# Nanobody design against a RelE/ParE family toxin

The target is a bacterial type II toxin-antitoxin system toxin of the RelE/ParE family.

Target sequence: MNHHILFTPQALEDLAQLDTPVAKRIIEKIQWLAEHLDQIQPETLTGAFANLYKLRVGHWRILYTIDAAQSQLTIHVIAHRRNVYKT

Starting nanobody, numbered sequentially along the chain: QVQLVESGGGLVQAGDSLRLACAASGISITYLSMGWFRQAPGKEREYIARITRVGGTTYYADSVKGRYTISRDNAKNTAYLQMNSLKPEDTANYYCAASFINGPGTKPDDFAYWGQGTQVTVSS

This is the structural model for those sequences.
Amino acid sequence: MNHHILFTPQALEDLAQLDTPVAKRIIEKIQWLAEHLDQIQPETLTGAFANLYKLRVGHWRILYTIDAAQSQLTIHVIAHRRNVYKT
Amino acid sequence: QVQLVESGGGLVQAGDSLRLACAASGISITYLSMGWFRQAPGKEREYIARITRVGGTTYYADSVKGRYTISRDNAKNTAYLQMNSLKPEDTANYYCAASFINGPGTKPDDFAYWGQGTQVTVSS
């Protein structure tokens, strides 16, 4: 099932600061995630962030939420791995 | 599979107007800054115009300022280039491009996605 992809204003600013080839690769992986989400176990952040998931793309981490009722995938943050909570 | 597809090119006479369209698929242009470039045979690709994703601020190369207008219709997922007072030196293949960078930059390398181009030929 394909999920609809939304980007927060923060995620768009994060994308804008990346080298263009890196941003394209991240977009491709997000699109792959949206197509395969019902076939995988998303990686969660620990504890109080129970509905916040992490996608790994090279040195980058994409933090997202899923609204299964609306088939919606929302991208909140794209950050270097050193700036993300370890889970 | 982000795709940009230009349309609206053709053969026109000097002084005529023409409107190009750039239809996007695979991503919403609400997330993108949109731009137009052109390339005449034997020349390098030339920046023409850019419109930001937020606020719709527009920027133009000096060679087309006052004659061309870039716009966007987010509901139709389409960007436009209105070209007025066309001259033979405007003859070129016109390319739509899209960028995640939301600024006035003109470098082709800053644009993530490119259309195939549409030919505009302006005869005297």

All structures and outcomes here are computed rather than measured, with each effect judged by comparing predicted interfaces.

## 1. R53→W

Changing R53 in CDR2 to tryptophan makes predicted affinity fall sharply. The arginine lies against target L12 and forms a salt bridge with target E13, whereas the variant cannot be placed reliably. Tryptophan is neutral and rigid, so it probably cannot replace a flexible, positive side chain beside this partly acidic helix.

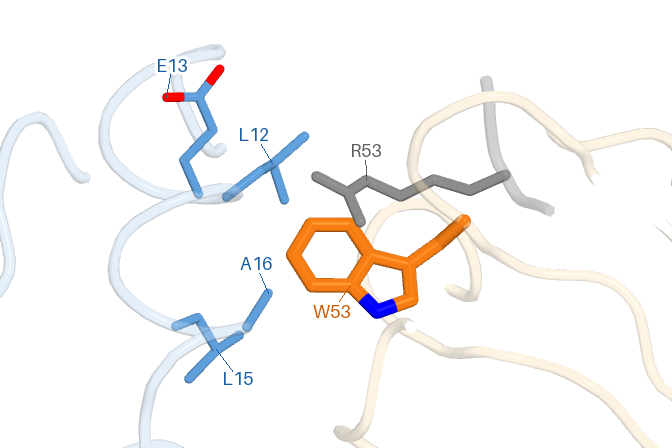
R53→W near target L12, E13, L15 and A16, with the old side chain in gray, the new one in orange and target residues in blue. Only one of the repeated predictions is pictured each time, with dashes for its possible hydrogen bonds; the text goes by what most predictions agree on, which may be fewer bonds.

## 2. A112→D

With aspartate at position 112 in CDR3, predicted affinity drops steeply. A112 touches target K24 and hydrogen bonds to it through its own backbone. An acid might seem a natural partner for lysine, but the binding mode becomes uncertain. This close approach may leave little room for a charged group and the water around it.

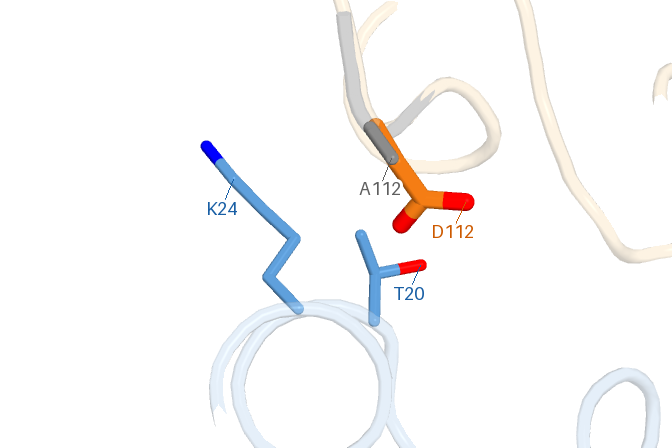
A112→D near target T20 and K24, with the variant laid onto the earlier design's pose.

## 3. P104→S

Serine in place of P104 in CDR3 lowers predicted affinity. The proline has no consistent contact with the target, yet without it the complex is no longer modelled with confidence. Proline restricts the backbone, so it may help hold the loop in shape.

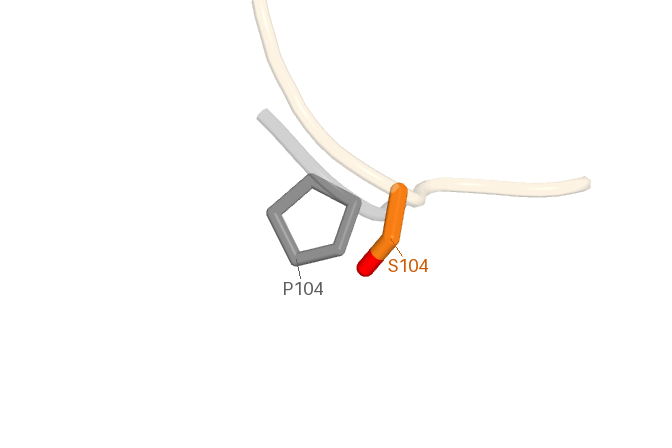
P104→S, with no target residue close enough to be drawn.

## 4. Y113→F

Predicted affinity falls when Y113 in CDR3 becomes phenylalanine. The tyrosine rests against target K24, and the variant has no dependable placement. Only the hydroxyl is removed, which suggests that it matters, although no hydrogen bond from it to the target is seen.

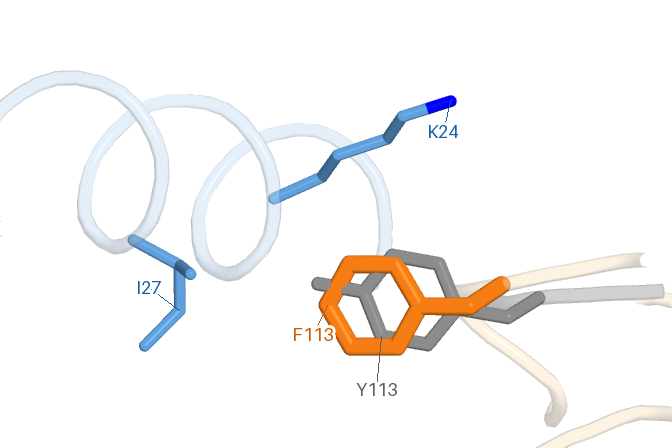
Y113→F near target K24 and I27.

## 5. G26→F

Phenylalanine at position 26 in CDR1 raises predicted affinity, and this variant becomes the running best. Both glycine and phenylalanine hydrogen bond to target Q31 through the binder's backbone, and the ring adds no contact. The contacts do not explain the gain, though replacing a flexible glycine could steady the loop.

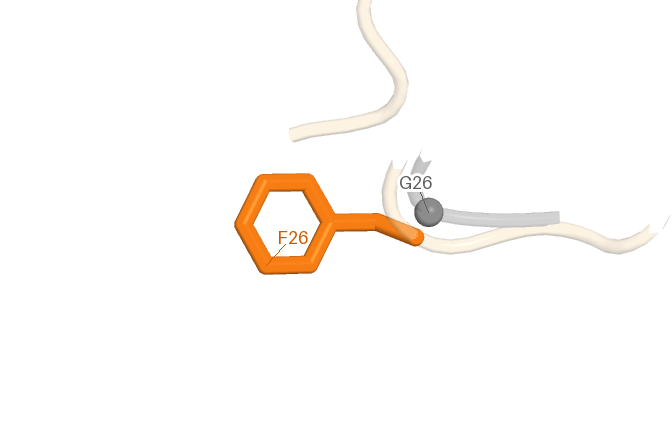
G26→F, with no target residue close enough to be drawn.

## 6. V54→D

The change from V54 to aspartate in CDR2 lifts predicted affinity and joins F26 in the running best. Neither residue keeps a steady hold on the target. Elsewhere, binder F100 in CDR3, already against target L15, A23 and I27, now reaches K24 too. The benefit may therefore be indirect, through a small adjustment in how the loops sit.

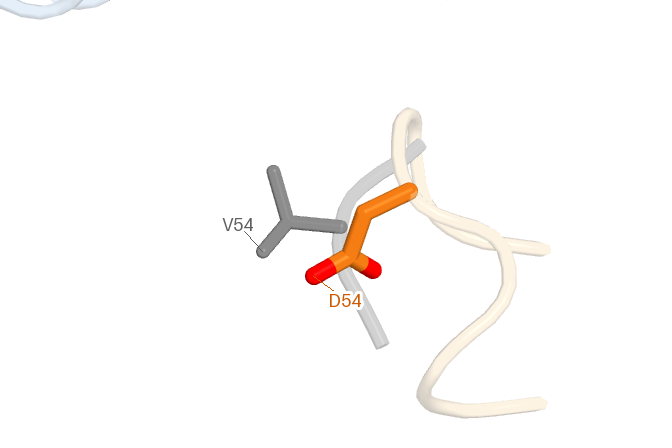
V54→D, with no target residue close enough to be drawn.

## 7. I101→R

Replacing I101 in CDR3 with arginine reduces predicted affinity. Isoleucine only grazes target A16 and T20, while arginine leans on A16 and hydrogen bonds to the backbone of target A16 and L18. Binder D109 also gains a backbone hydrogen bond to T20, but F100 loses K24. The new polar contacts may not repay the cost of burying a charge and disturbing the neighbouring F100.

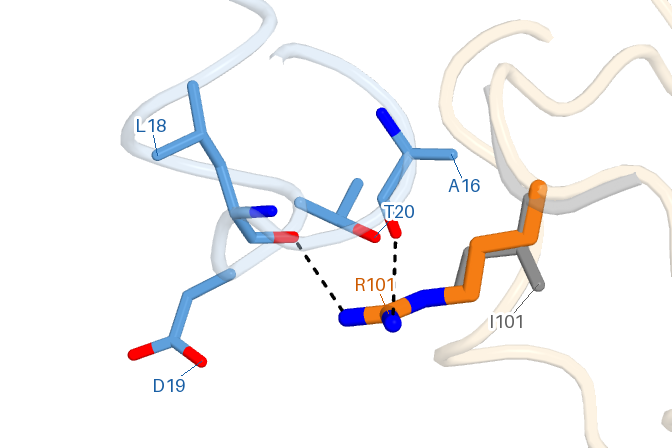
I101→R near target A16, L18, D19 and T20.

## 8. D109→T

Threonine at position 109 in CDR3 leaves predicted affinity about level, so the running best keeps D109. Both side chains merely brush target T20, and the negative charge appears to contribute little.

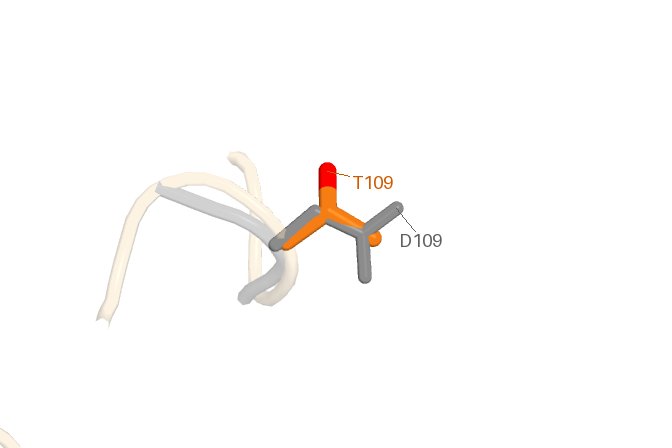
D109→T, with no target residue close enough to be drawn.

## 9. D109→Y

Tyrosine at the same position brings predicted affinity down. Like aspartate, it only skims target T20, and binder F100 loses its contact with K24. Since threonine is tolerated, the ring's bulk is a likelier cause than the missing charge, perhaps by nudging CDR3.

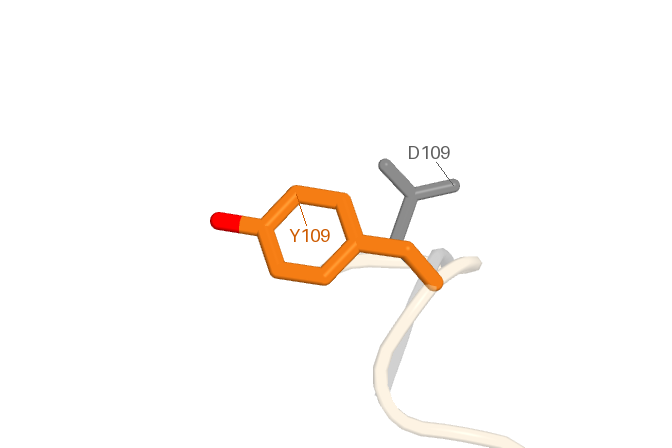
D109→Y, with no target residue close enough to be drawn.

## 10. A112→R

Arginine in place of A112 causes a large fall in predicted affinity. Alanine's close contact and backbone hydrogen bond with target K24 give way to an unsettled binding mode. Repulsion from the lysine could contribute, but aspartate does similar harm, so limited room or a dislike of either charge fits better.

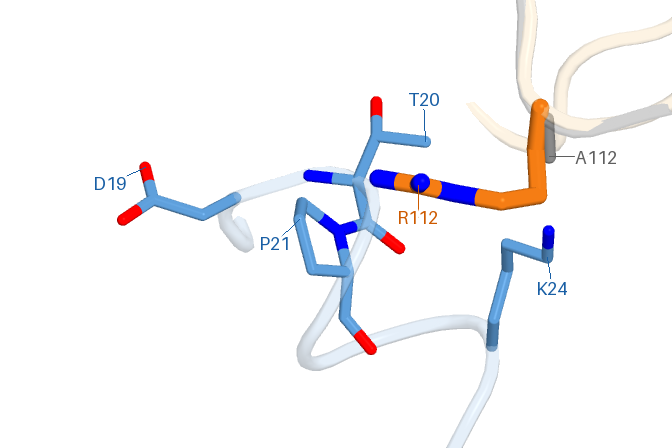
A112→R near target D19, T20, P21 and K24, with the variant laid onto the earlier design's pose.

## 11. A112→Y

Predicted affinity also falls with tyrosine at position 112. The ring lies across target A23, K24 and I27, but the backbone hydrogen bond to K24 disappears and the nanobody shifts. Binder Q1 gains a backbone hydrogen bond to target N2 and touches E35, and binder F26 meets N2. Meanwhile F26 loses its bond to Q31, R53 leaves L12 and F100 leaves A23. The ring seems to fit only by displacing the binder from a more favorable position.

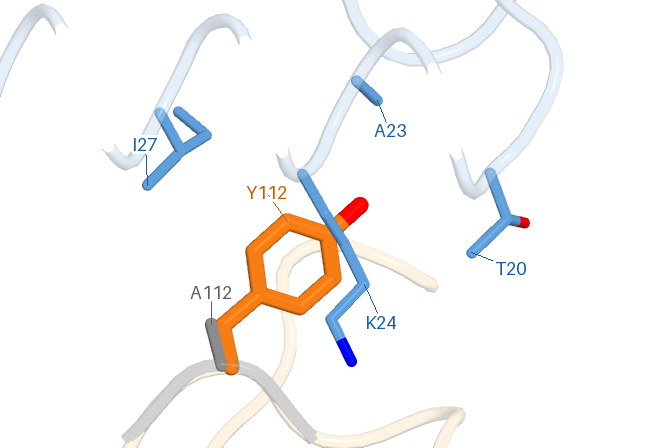
A112→Y near target T20, A23, K24 and I27, with the old binder laid onto the new pose.

## 12. R53→G

Cutting R53 back to glycine sends predicted affinity far lower. In the running best, the arginine still touches target L12, although the E13 salt bridge is no longer seen. Glycine makes no lasting contact, and binder F100 loses K24. Together with the tryptophan result, this suggests a need for a long, flexible side chain, with the role of charge unresolved.

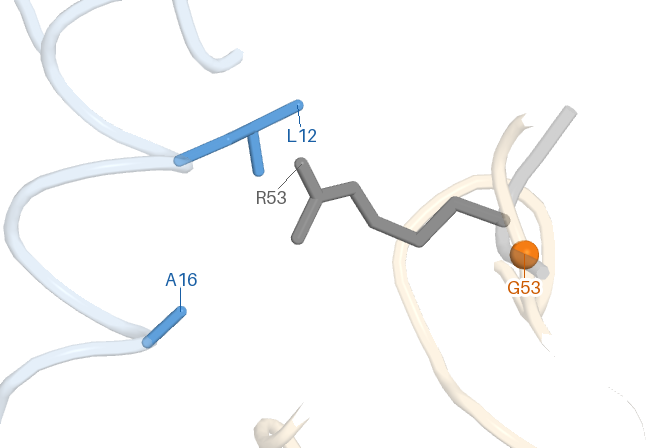
R53→G near target L12 and A16.

## 13. F111→V

Predicted affinity hardly moves when F111 in CDR3 becomes valine, and the change is not kept. Either residue makes only glancing contact with target T20, so the ring seems to add little to the interface.

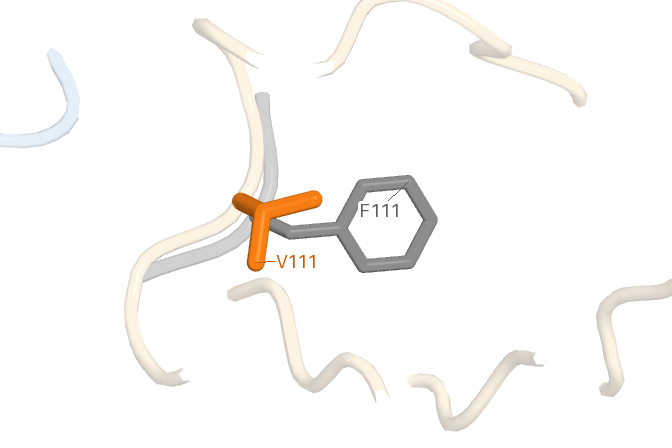
F111→V, with no target residue close enough to be drawn.

## 14. Y31→W

With tryptophan replacing Y31 in CDR1, predicted affinity rises, making this the running best alongside F26 and D54. Just before the change, tyrosine hydrogen bonds to the backbone of target I5 and rests on F7. Tryptophan gives up that bond but covers I5, F7 and I27. Its larger ring spans hydrophobic residues from both a strand and a helix, which plausibly outweighs the lost bond.

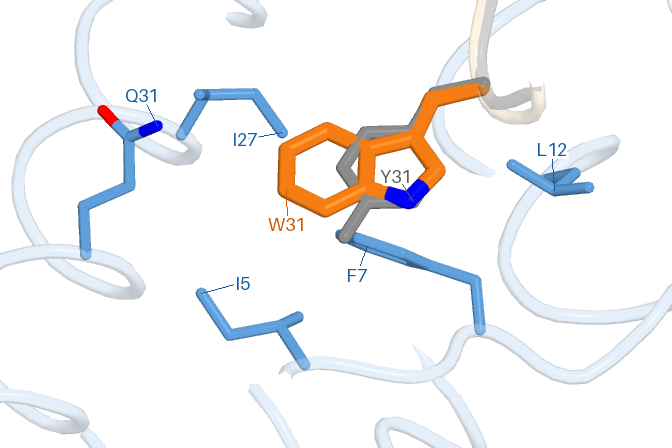
Y31→W near target I5, F7, L12, I27 and Q31.

## 15. Y113→R

Arginine at position 113 produces a steep drop in predicted affinity. Tyrosine lies against target K24, while the variant has no trustworthy placement. Arginine removes the aromatic ring and brings a positive charge near the lysine. Since phenylalanine also does harm, though less, both ring and hydroxyl probably count.

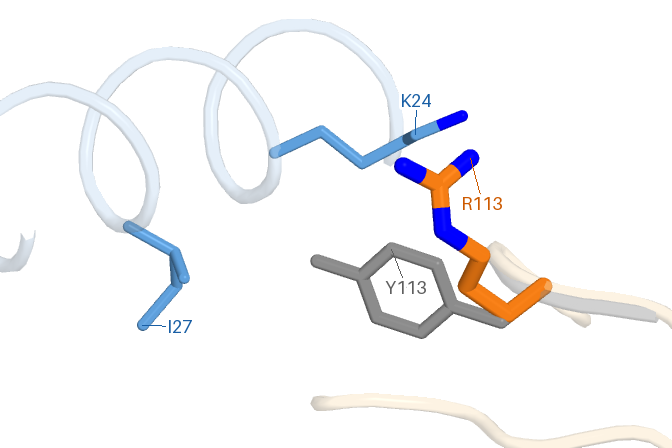
Y113→R near target K24 and I27, with the variant laid onto the earlier design's pose.

## 16. D109→A

Alanine at position 109 leaves predicted affinity essentially unchanged, and D109 stays. Contact with target T20 remains marginal. As with threonine, a small neutral residue appears to serve about as well as the acid.

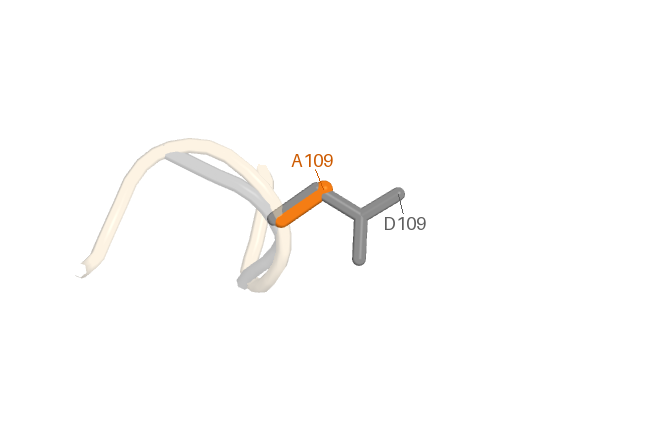
D109→A, with no target residue close enough to be drawn.

## 17. A112→P

When A112 becomes proline, predicted affinity falls heavily and the binder's placement turns uncertain. Proline is compact and uncharged, but it constrains the backbone and lacks an amide hydrogen. Either feature could upset the backbone hydrogen bond that alanine makes with target K24.

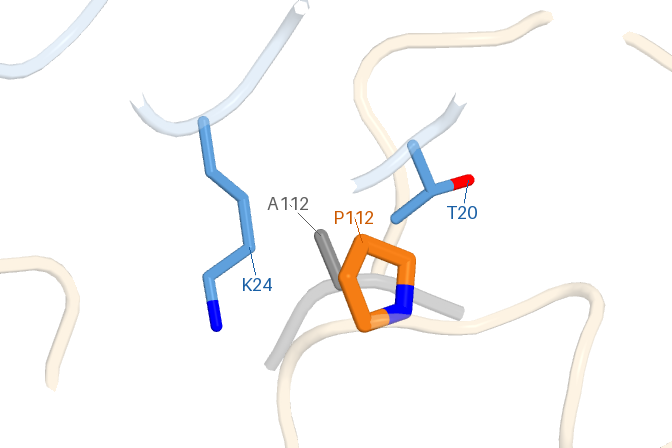
A112→P near target T20 and K24, with the variant laid onto the earlier design's pose.

## The final design

The best design overall carries G26→F, Y31→W and V54→D. Its predicted affinity is far above the starting nanobody's, and its interface is modelled with confidence.

Final sequence: QVQLVESGGGLVQAGDSLRLACAASFISITWLSMGWFRQAPGKEREYIARITRDGGTTYYADSVKGRYTISRDNAKNTAYLQMNSLKPEDTANYYCAASFINGPGTKPDDFAYWGQGTQVTVSS

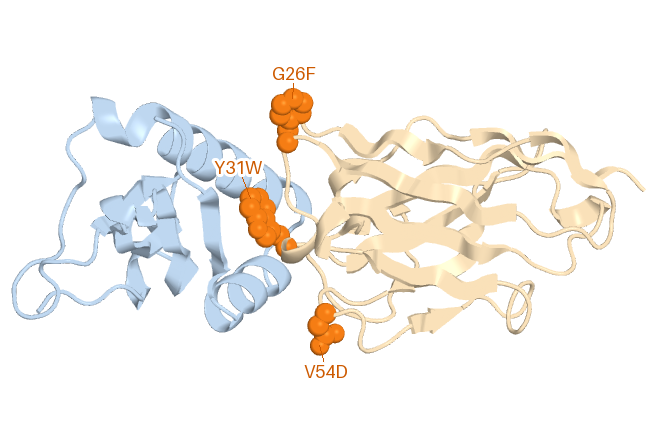
The whole final complex, with the target in pale blue, the binder in pale orange and the side chains that differ from the start as orange spheres.

## What this target wants

The predictions favor aromatic side chains over the target's hydrophobic surface. Binder W31 covers target I5, F7 and I27, while binder F100, which is never varied, lies on L15, A23, K24 and I27. Beside target K24, they favor alanine at binder position 112, with its backbone hydrogen bond intact, and tyrosine at 113. Arginine is preferred at binder position 53, against target L12.

Binder F26 keeps a backbone hydrogen bond to target Q31. It is favored along with binder D54 and P104, though all of these side chains seem to act indirectly. Binder position 109 accepts small residues, and 111 accepts valine.

The predictions argue against charge, bulk or proline at binder position 112, phenylalanine or arginine at 113, tryptophan or glycine at 53, arginine at 101 and tyrosine at 109. Extra contacts are not favored here when they come at the expense of those that already seat the binder.